The starting design is a 117-residue nanobody that rests its CDR1 and CDR3 loops against a mostly helical surface of its target, a Nitrosopumilus output domain-containing protein from Nitrosotenuis.

Target: MVRISDEIERDVIHLIVEKRLFSISKQTCDLVGNRLQEKYGCYFDKCLEHPEYLLDILSEAYGASAKNIVNQILDDLEQLSITPKIESFQTRLTKFVS

Starting design: QVQLVESGGGLVQAGGSLRLSCAASGISLIFYDVAWYRQDPGKQRALVARITTGGSTDYDDSVKGRFTISRDNAKNTVHLQMNSLKPEDTAVYYCNAVTVDGIANYWGQGTQVTVSS

Numbering runs sequentially along each chain, not by an antibody scheme. CDR1 lies over the target's L31, V32, R35, E60 and A61, while CDR3 gathers around target Y62 and reaches I24, Q27 and T28. Each step mutates the parent, meaning the best design so far. All structures and outcomes here are computed predictions, untested by experiment.

Step 1 changes I to F at position 103 in CDR3, where isoleucine lies against target I24 and Y62. The variant's predicted affinity is lower than the parent's, and the mutation is dropped. No reliable pose emerges, perhaps because a rigid ring fits poorly where a branched chain sat.

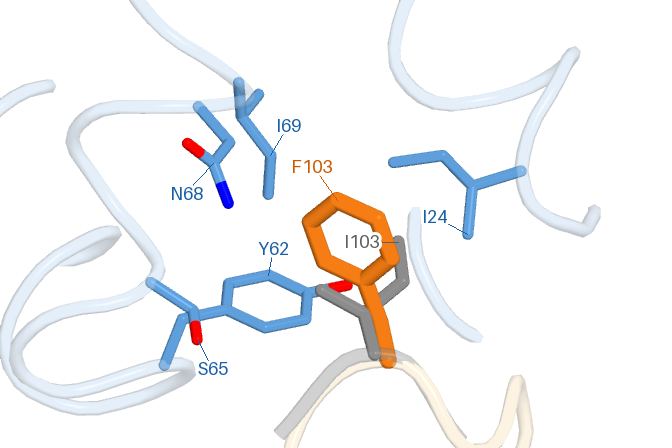
I to F at position 103 near target I24, Y62 and S65, with the old side chain gray, the new one orange and target residues blue. The close-ups each come from a single predicted structure, whose polar contacts are dashed; a bond that most other predictions lack is treated as absent in the text.

Step 2 changes I to W at position 30 in CDR1, where isoleucine only grazes target E38. Introduced into the parent, the mutation produces a large gain in predicted binding and is kept. The tryptophan meets target N34, R35 and E38 and hydrogen bonds to the backbone of target L31. Its broad ring probably covers helical surface that isoleucine cannot reach.

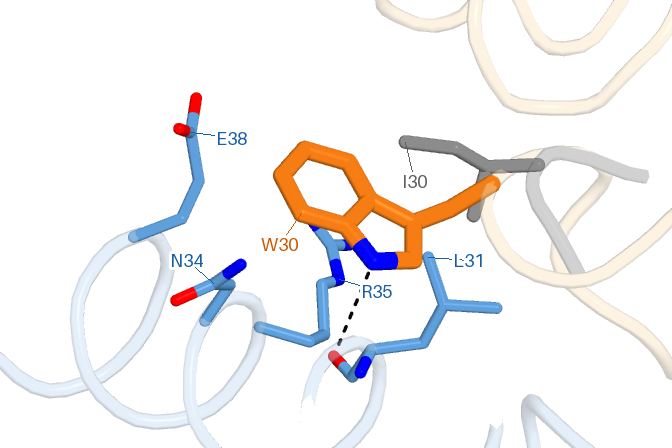
I to W at position 30, with target L31, N34, R35 and E38.

Step 3 combines G to S at position 26, F to L at position 31 and Y to H at position 32. The glycine brushes target S59 and G63, the phenylalanine contacts target L31, V32, R35, I57, E60 and A61, and the tyrosine rests on target A61, hydrogen bonding to its backbone. What these mutations do to predicted binding is strengthen it, and all three enter the parent.

Binder S26 has no lasting contact, H32 keeps the tyrosine's interactions, and the new leucine touches target L31, A61 and Y62. Binder W30 trades its hydrogen bond and its contacts with target N34 and E38 for packing against target L31, V32 and I57. The smaller leucine may admit it to this hydrophobic patch, although no single mutation can be credited.

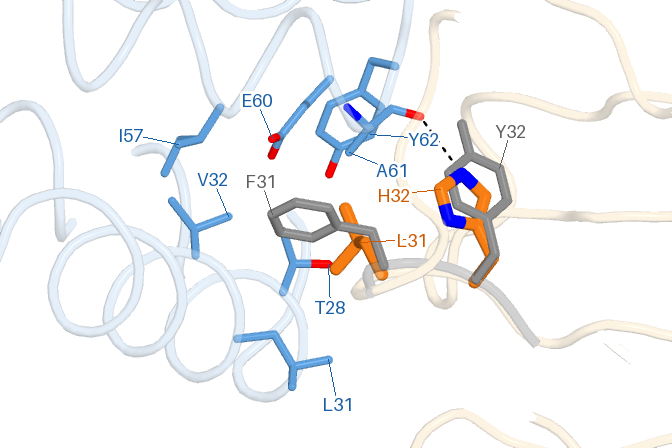
F to L at position 31 and Y to H at position 32, with target L31, V32, I57, A61 and Y62.

Step 4 makes three reversions: S to G at position 26, W to I at position 30 and H to Y at position 32. The serine has no steady partner, the tryptophan covers the hydrophobic patch and hydrogen bonds to target E60, and the histidine holds target A61. Predicted affinity after these mutations is greatly reduced, so the parent stands. The pose shifts: binder G26 and I30 only skim the target, Y32 still holds target A61, and binder L31 loses target Y62. A likely cause is that no large ring at position 30 or 31 now fills the patch.

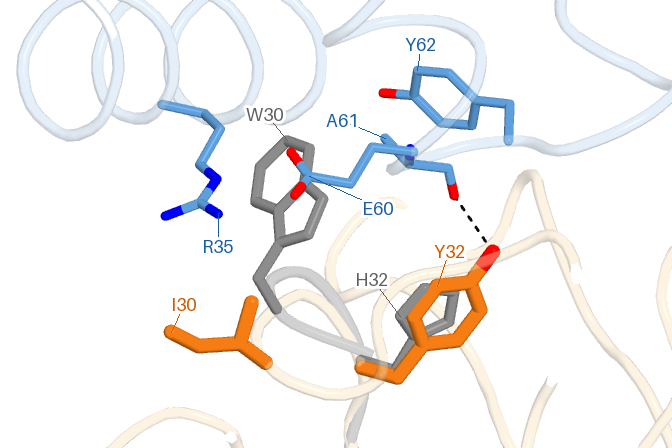
W to I at position 30 and H to Y at position 32, with the parent overlaid on the variant's pose near target R35, E60 and A61.

Step 5 changes V to F at position 100, which touches target Q27 and L31. With this mutation, the binder is predicted to grip the target far worse, and valine stays. The variant has no dependable pose, which suggests too little room for a ring against this helix.

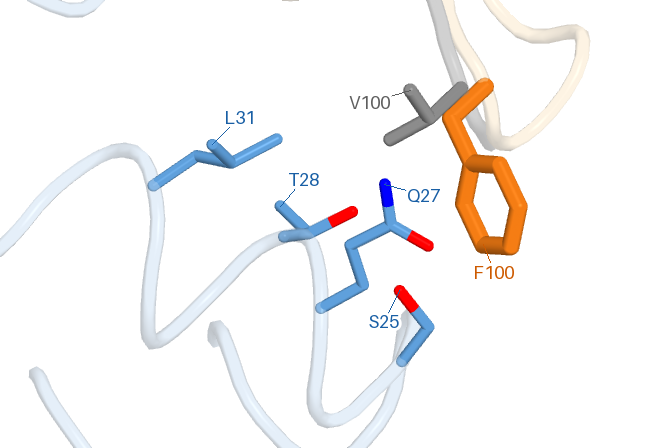
V to F at position 100, with target Q27, T28 and L31.

Step 6 combines T to K at position 53, T to E at position 99 and Y to R at position 106. The threonines touch target L31 and Y62 respectively, and the tyrosine hydrogen bonds to the backbone of target Y62. The variant's computed affinity is far below the parent's, and it is discarded. Its placement is uncertain, but three new charges beside largely nonpolar side chains could be costly to bury.

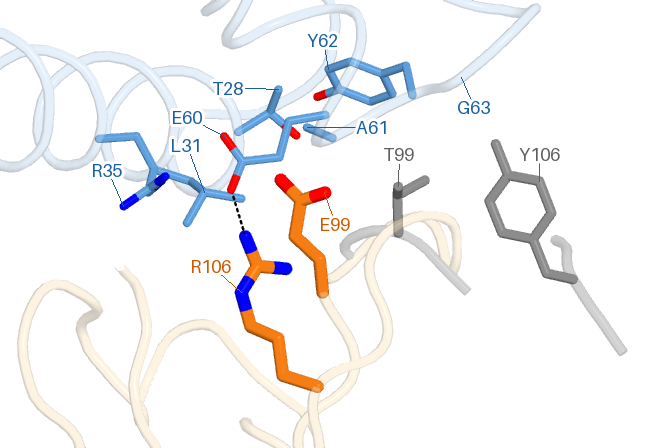
T to E at position 99 and Y to R at position 106, with target A61, Y62 and G63.

Step 7 makes S to W at position 26, S to R at position 28 and D to N at position 101. Binder S26 has no regular contact, while S28 lies on target E60 and shares a backbone hydrogen bond with it. Binder D101 touches target I24 and Y62 and hydrogen bonds to target T28 and Y62. Introduced into the parent, the mutations produce a large loss in predicted binding and are dropped. No clear pose explains this, though asparagine may accept those hydrogen bonds less well than aspartate.

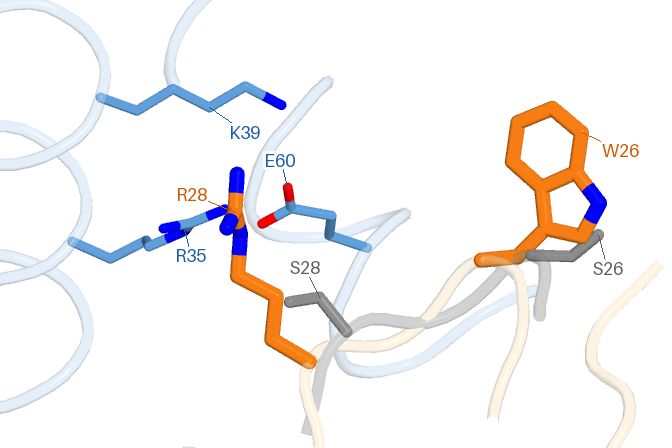
S to R at position 28 and S to W at position 26, overlaid on the parent's pose near target R35, K39 and E60.

Step 8 combines I to V at position 27, T to W at position 99 and Y to W at position 106. The isoleucine leans on target E60, and the other two meet target Y62. Their predicted effect is to weaken binding greatly, and the parent is retained. The pose is unresolved, possibly because two tryptophans crowd the same target tyrosine.

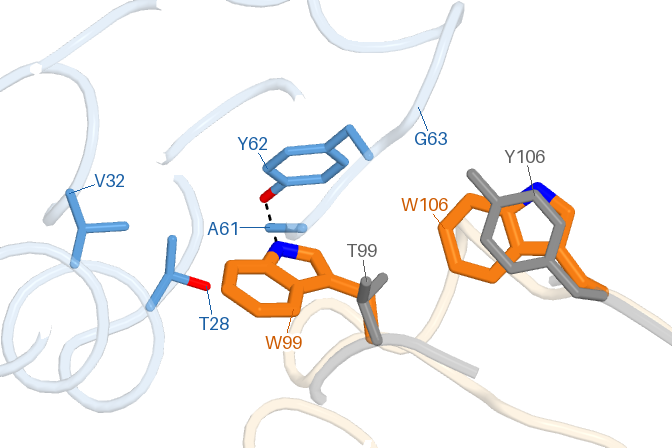
T to W at position 99 and Y to W at position 106, with target A61, Y62 and G63.

Step 9 changes Y to L at position 106, where tyrosine bonds to the backbone of target Y62. Predicted affinity afterward is essentially unchanged, and the parent keeps tyrosine. Leucine makes no persistent contact, so that hydrogen bond seems to contribute little.

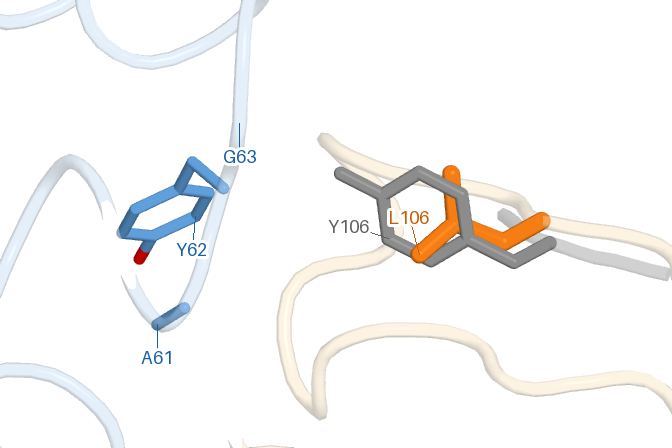
Y to L at position 106, with target A61, Y62 and G63.

Step 10 makes S to G at position 28, W to F at position 30 and D to S at position 101. The old residues engage, respectively, the target's E60, its hydrophobic patch, and its I24, T28 and Y62. With these mutations, the binder is expected to grip far worse, and none is kept. No trustworthy pose results. All three side chains shrink, which plausibly loosens both loops at once.

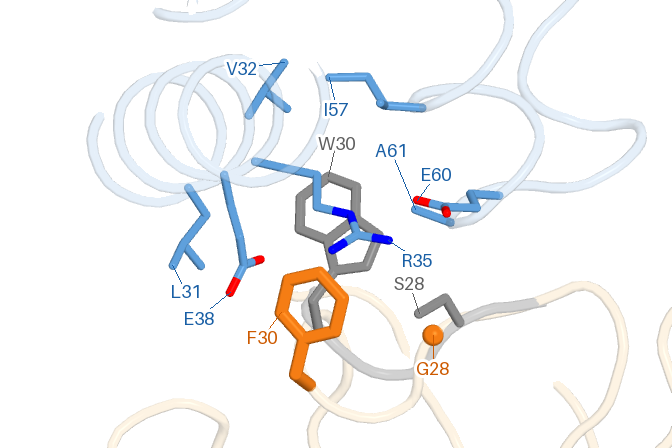
W to F at position 30 and S to G at position 28, overlaid on the parent's pose near target L31, V32, I57 and E60.

Step 11 combines S to Y at position 28, T to V at position 53 and Y to F at position 106, whose old residues meet target E60, L31 and Y62 respectively. The variant's predicted affinity is higher than the parent's, and it becomes the new parent. Binder Y28 preserves the interactions with target E60 and adds packing against target R35. Binder V53 still touches target L31, and F106 rests against target Y62 without the hydrogen bond. Wider coverage and less polar side chains beside nonpolar surface may both help, but their shares cannot be separated.

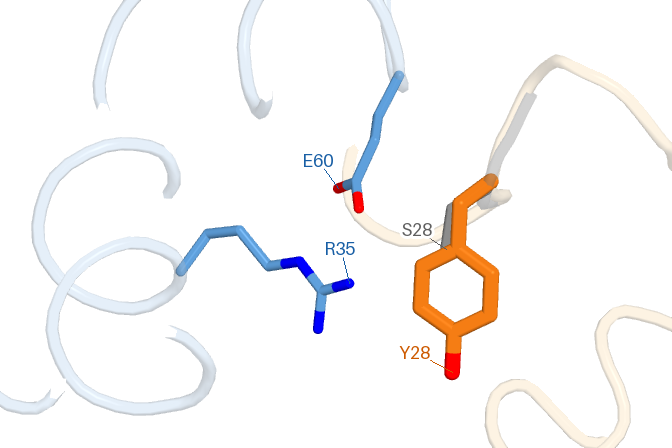
S to Y at position 28, with target R35 and E60.

Step 12 changes F to W at position 106, against target Y62. Introduced into the parent, this produces a large loss in modelled binding, and phenylalanine stays. The variant cannot be placed reliably. Since tyrosine, leucine and phenylalanine are all accommodated, the double ring is probably too bulky.

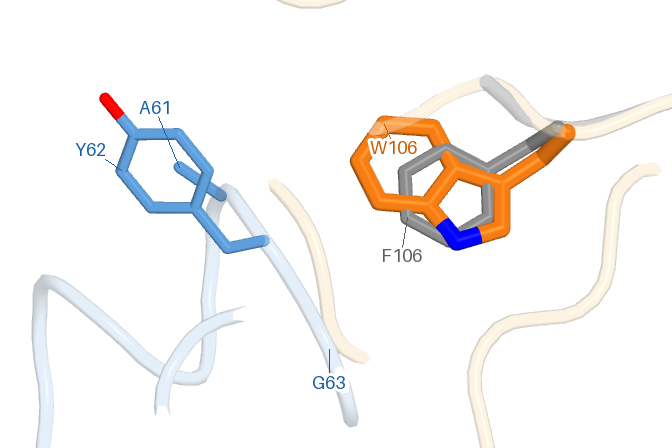
F to W at position 106, overlaid on the parent's pose near target A61, Y62 and G63.

Step 13 makes Y to H at position 28, H to R at position 32 and A to Q at position 104. The tyrosine contacts target R35 and E60, the histidine target A61, and the alanine target Y62. What the set does to predicted binding is weaken it sharply, and it is discarded. Longer side chains at 32 and 104 may not fit, but without a settled pose the cause remains open.

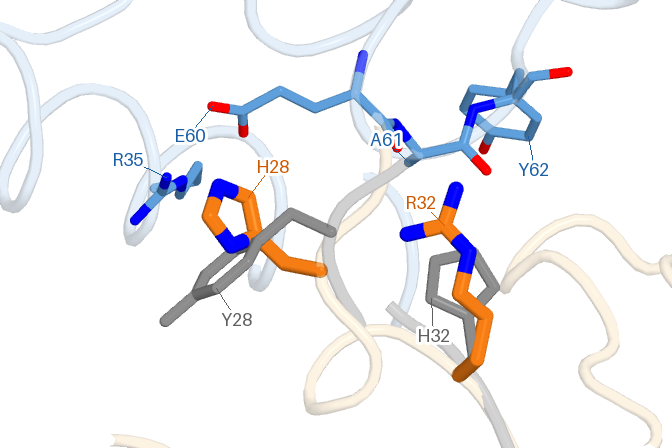
Y to H at position 28 and H to R at position 32, overlaid on the parent's pose near target R35, E60 and A61.

Step 14 changes only H to Y at position 32, where histidine touches target A61 and bonds to its backbone. Computed affinity after this mutation is greatly reduced, with no dependable pose, and histidine stays. Tyrosine makes those same contacts in earlier designs, so its cost presumably depends on its neighbors: the remodelled CDR1 may have room only for the smaller ring.

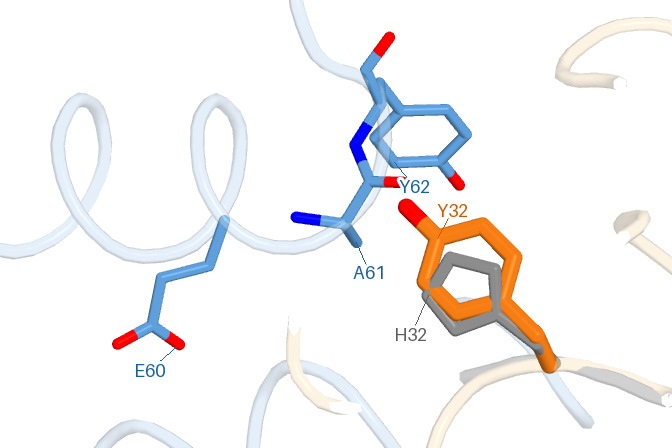
H to Y at position 32, overlaid on the parent's pose near target E60, A61 and Y62.

Step 15 changes D to G at position 101, where aspartate touches target I24 and hydrogen bonds to target T28 and Y62. With glycine, the binder is predicted to grip far worse, so aspartate remains. No firm pose is found. Losing the carboxylate's hydrogen bonds is a likely reason, and added loop flexibility may contribute.

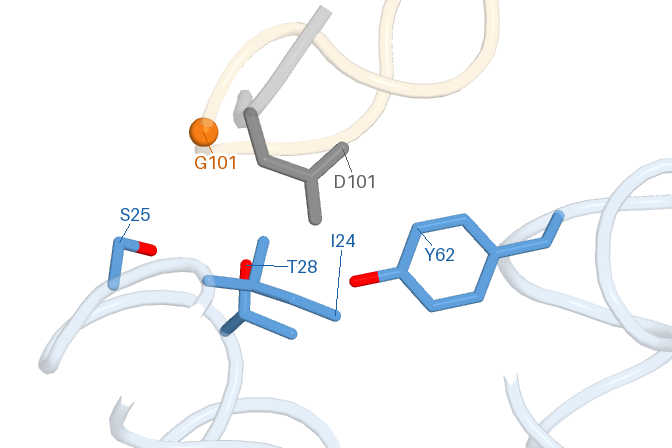
D to G at position 101, with target I24, T28 and Y62.

Step 16 changes Y to F at position 28, beside target R35 and E60. The variant's predicted affinity is about the same as the parent's, and tyrosine is retained. Phenylalanine keeps the packing and backbone bond with target E60 but loses target R35, suggesting that neither that contact nor the hydroxyl matters much.

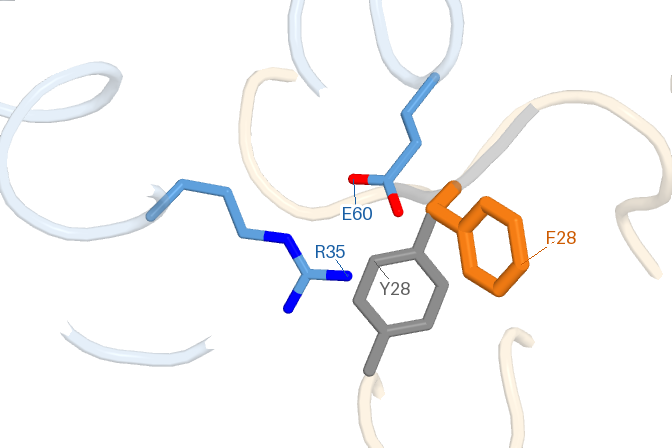
Y to F at position 28, with target R35 and E60.

Step 17 combines Y to F at position 28, W to T at position 30 and T to F at position 99. The old residues cover the target's R35 and E60, its hydrophobic patch, and its Y62. Introduced into the parent, the mutations produce a large predicted loss in binding, with no clear pose, and are dropped. Since F28 alone is tolerated, suspicion falls on an emptied patch at 30 or crowding at 99.

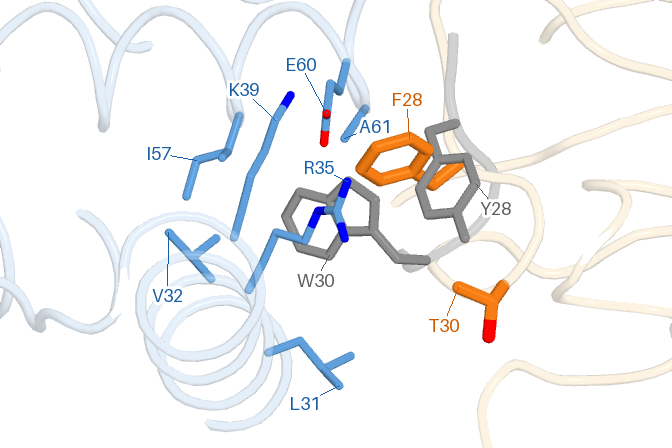
W to T at position 30 and Y to F at position 28, overlaid on the parent's pose near target L31, V32, R35, I57 and E60.

Step 18 makes T to Y at position 99, V to L at position 100 and D to Q at position 101, a stretch that contacts target I24, Q27, T28 and Y62. Their expected effect is to weaken binding greatly, and the parent stands. The pose is again uncertain. Three larger side chains may overfill the site, and the aspartate's charge is lost too.

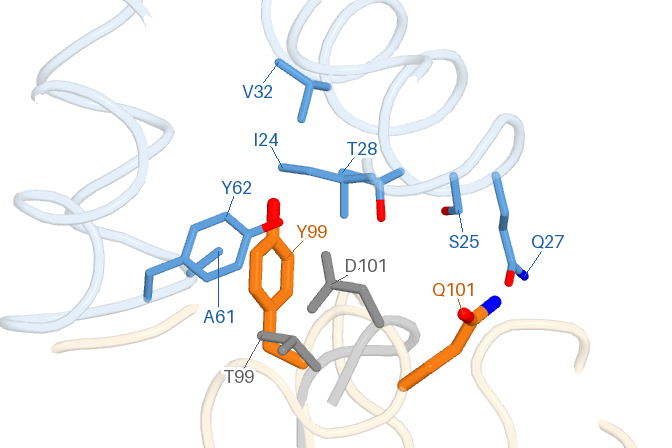
T to Y at position 99 and D to Q at position 101, overlaid on the parent's pose near target I24, T28 and Y62.

The best design overall is the product of step 11, carrying the mutations of steps 2, 3 and 11. It is predicted to bind far better than the starting design, and its interface is modelled with confidence.

Final design: QVQLVESGGGLVQAGGSLRLSCAASSIYLWLHDVAWYRQDPGKQRALVARITVGGSTDYDDSVKGRFTISRDNAKNTVHLQMNSLKPEDTAVYYCNAVTVDGIANFWGQGTQVTVSS

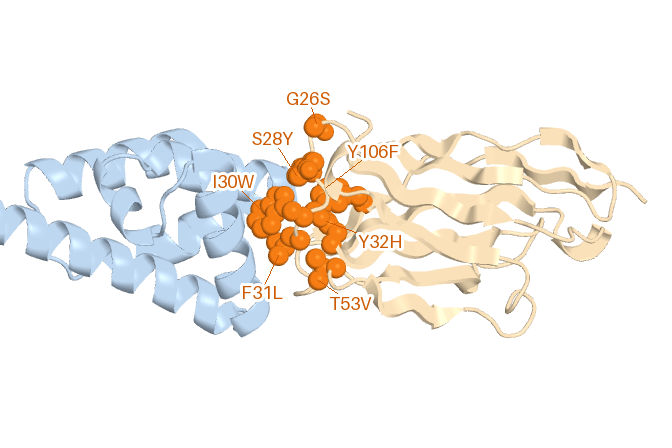
The final complex, with the target pale blue, the binder pale orange and side chains that differ from the start as orange spheres.

For this target, the predictions favor a binder that covers two neighboring sites. In CDR1, they favor a large aromatic, W30, on the target's L31, V32 and I57, accompanied by the more compact leucine at 31 and histidine at 32 around target A61. Position 28 bonds through its backbone to target E60 and accepts tyrosine or phenylalanine, while binder V53 adds a nonpolar contact from CDR2.

In CDR3, they favor D101 hydrogen bonding to target T28 and Y62, flanked by the modest side chains of T99, V100, I103 and A104, with phenylalanine at 106. The mutations to avoid are phenylalanine at 100 or 103, tryptophan at 106, glycine at 101 and, in the final loop, tyrosine at 32. Shrinking W30 and putting bulk or charge at 99 also look unfavorable, although that evidence comes only from combined mutations.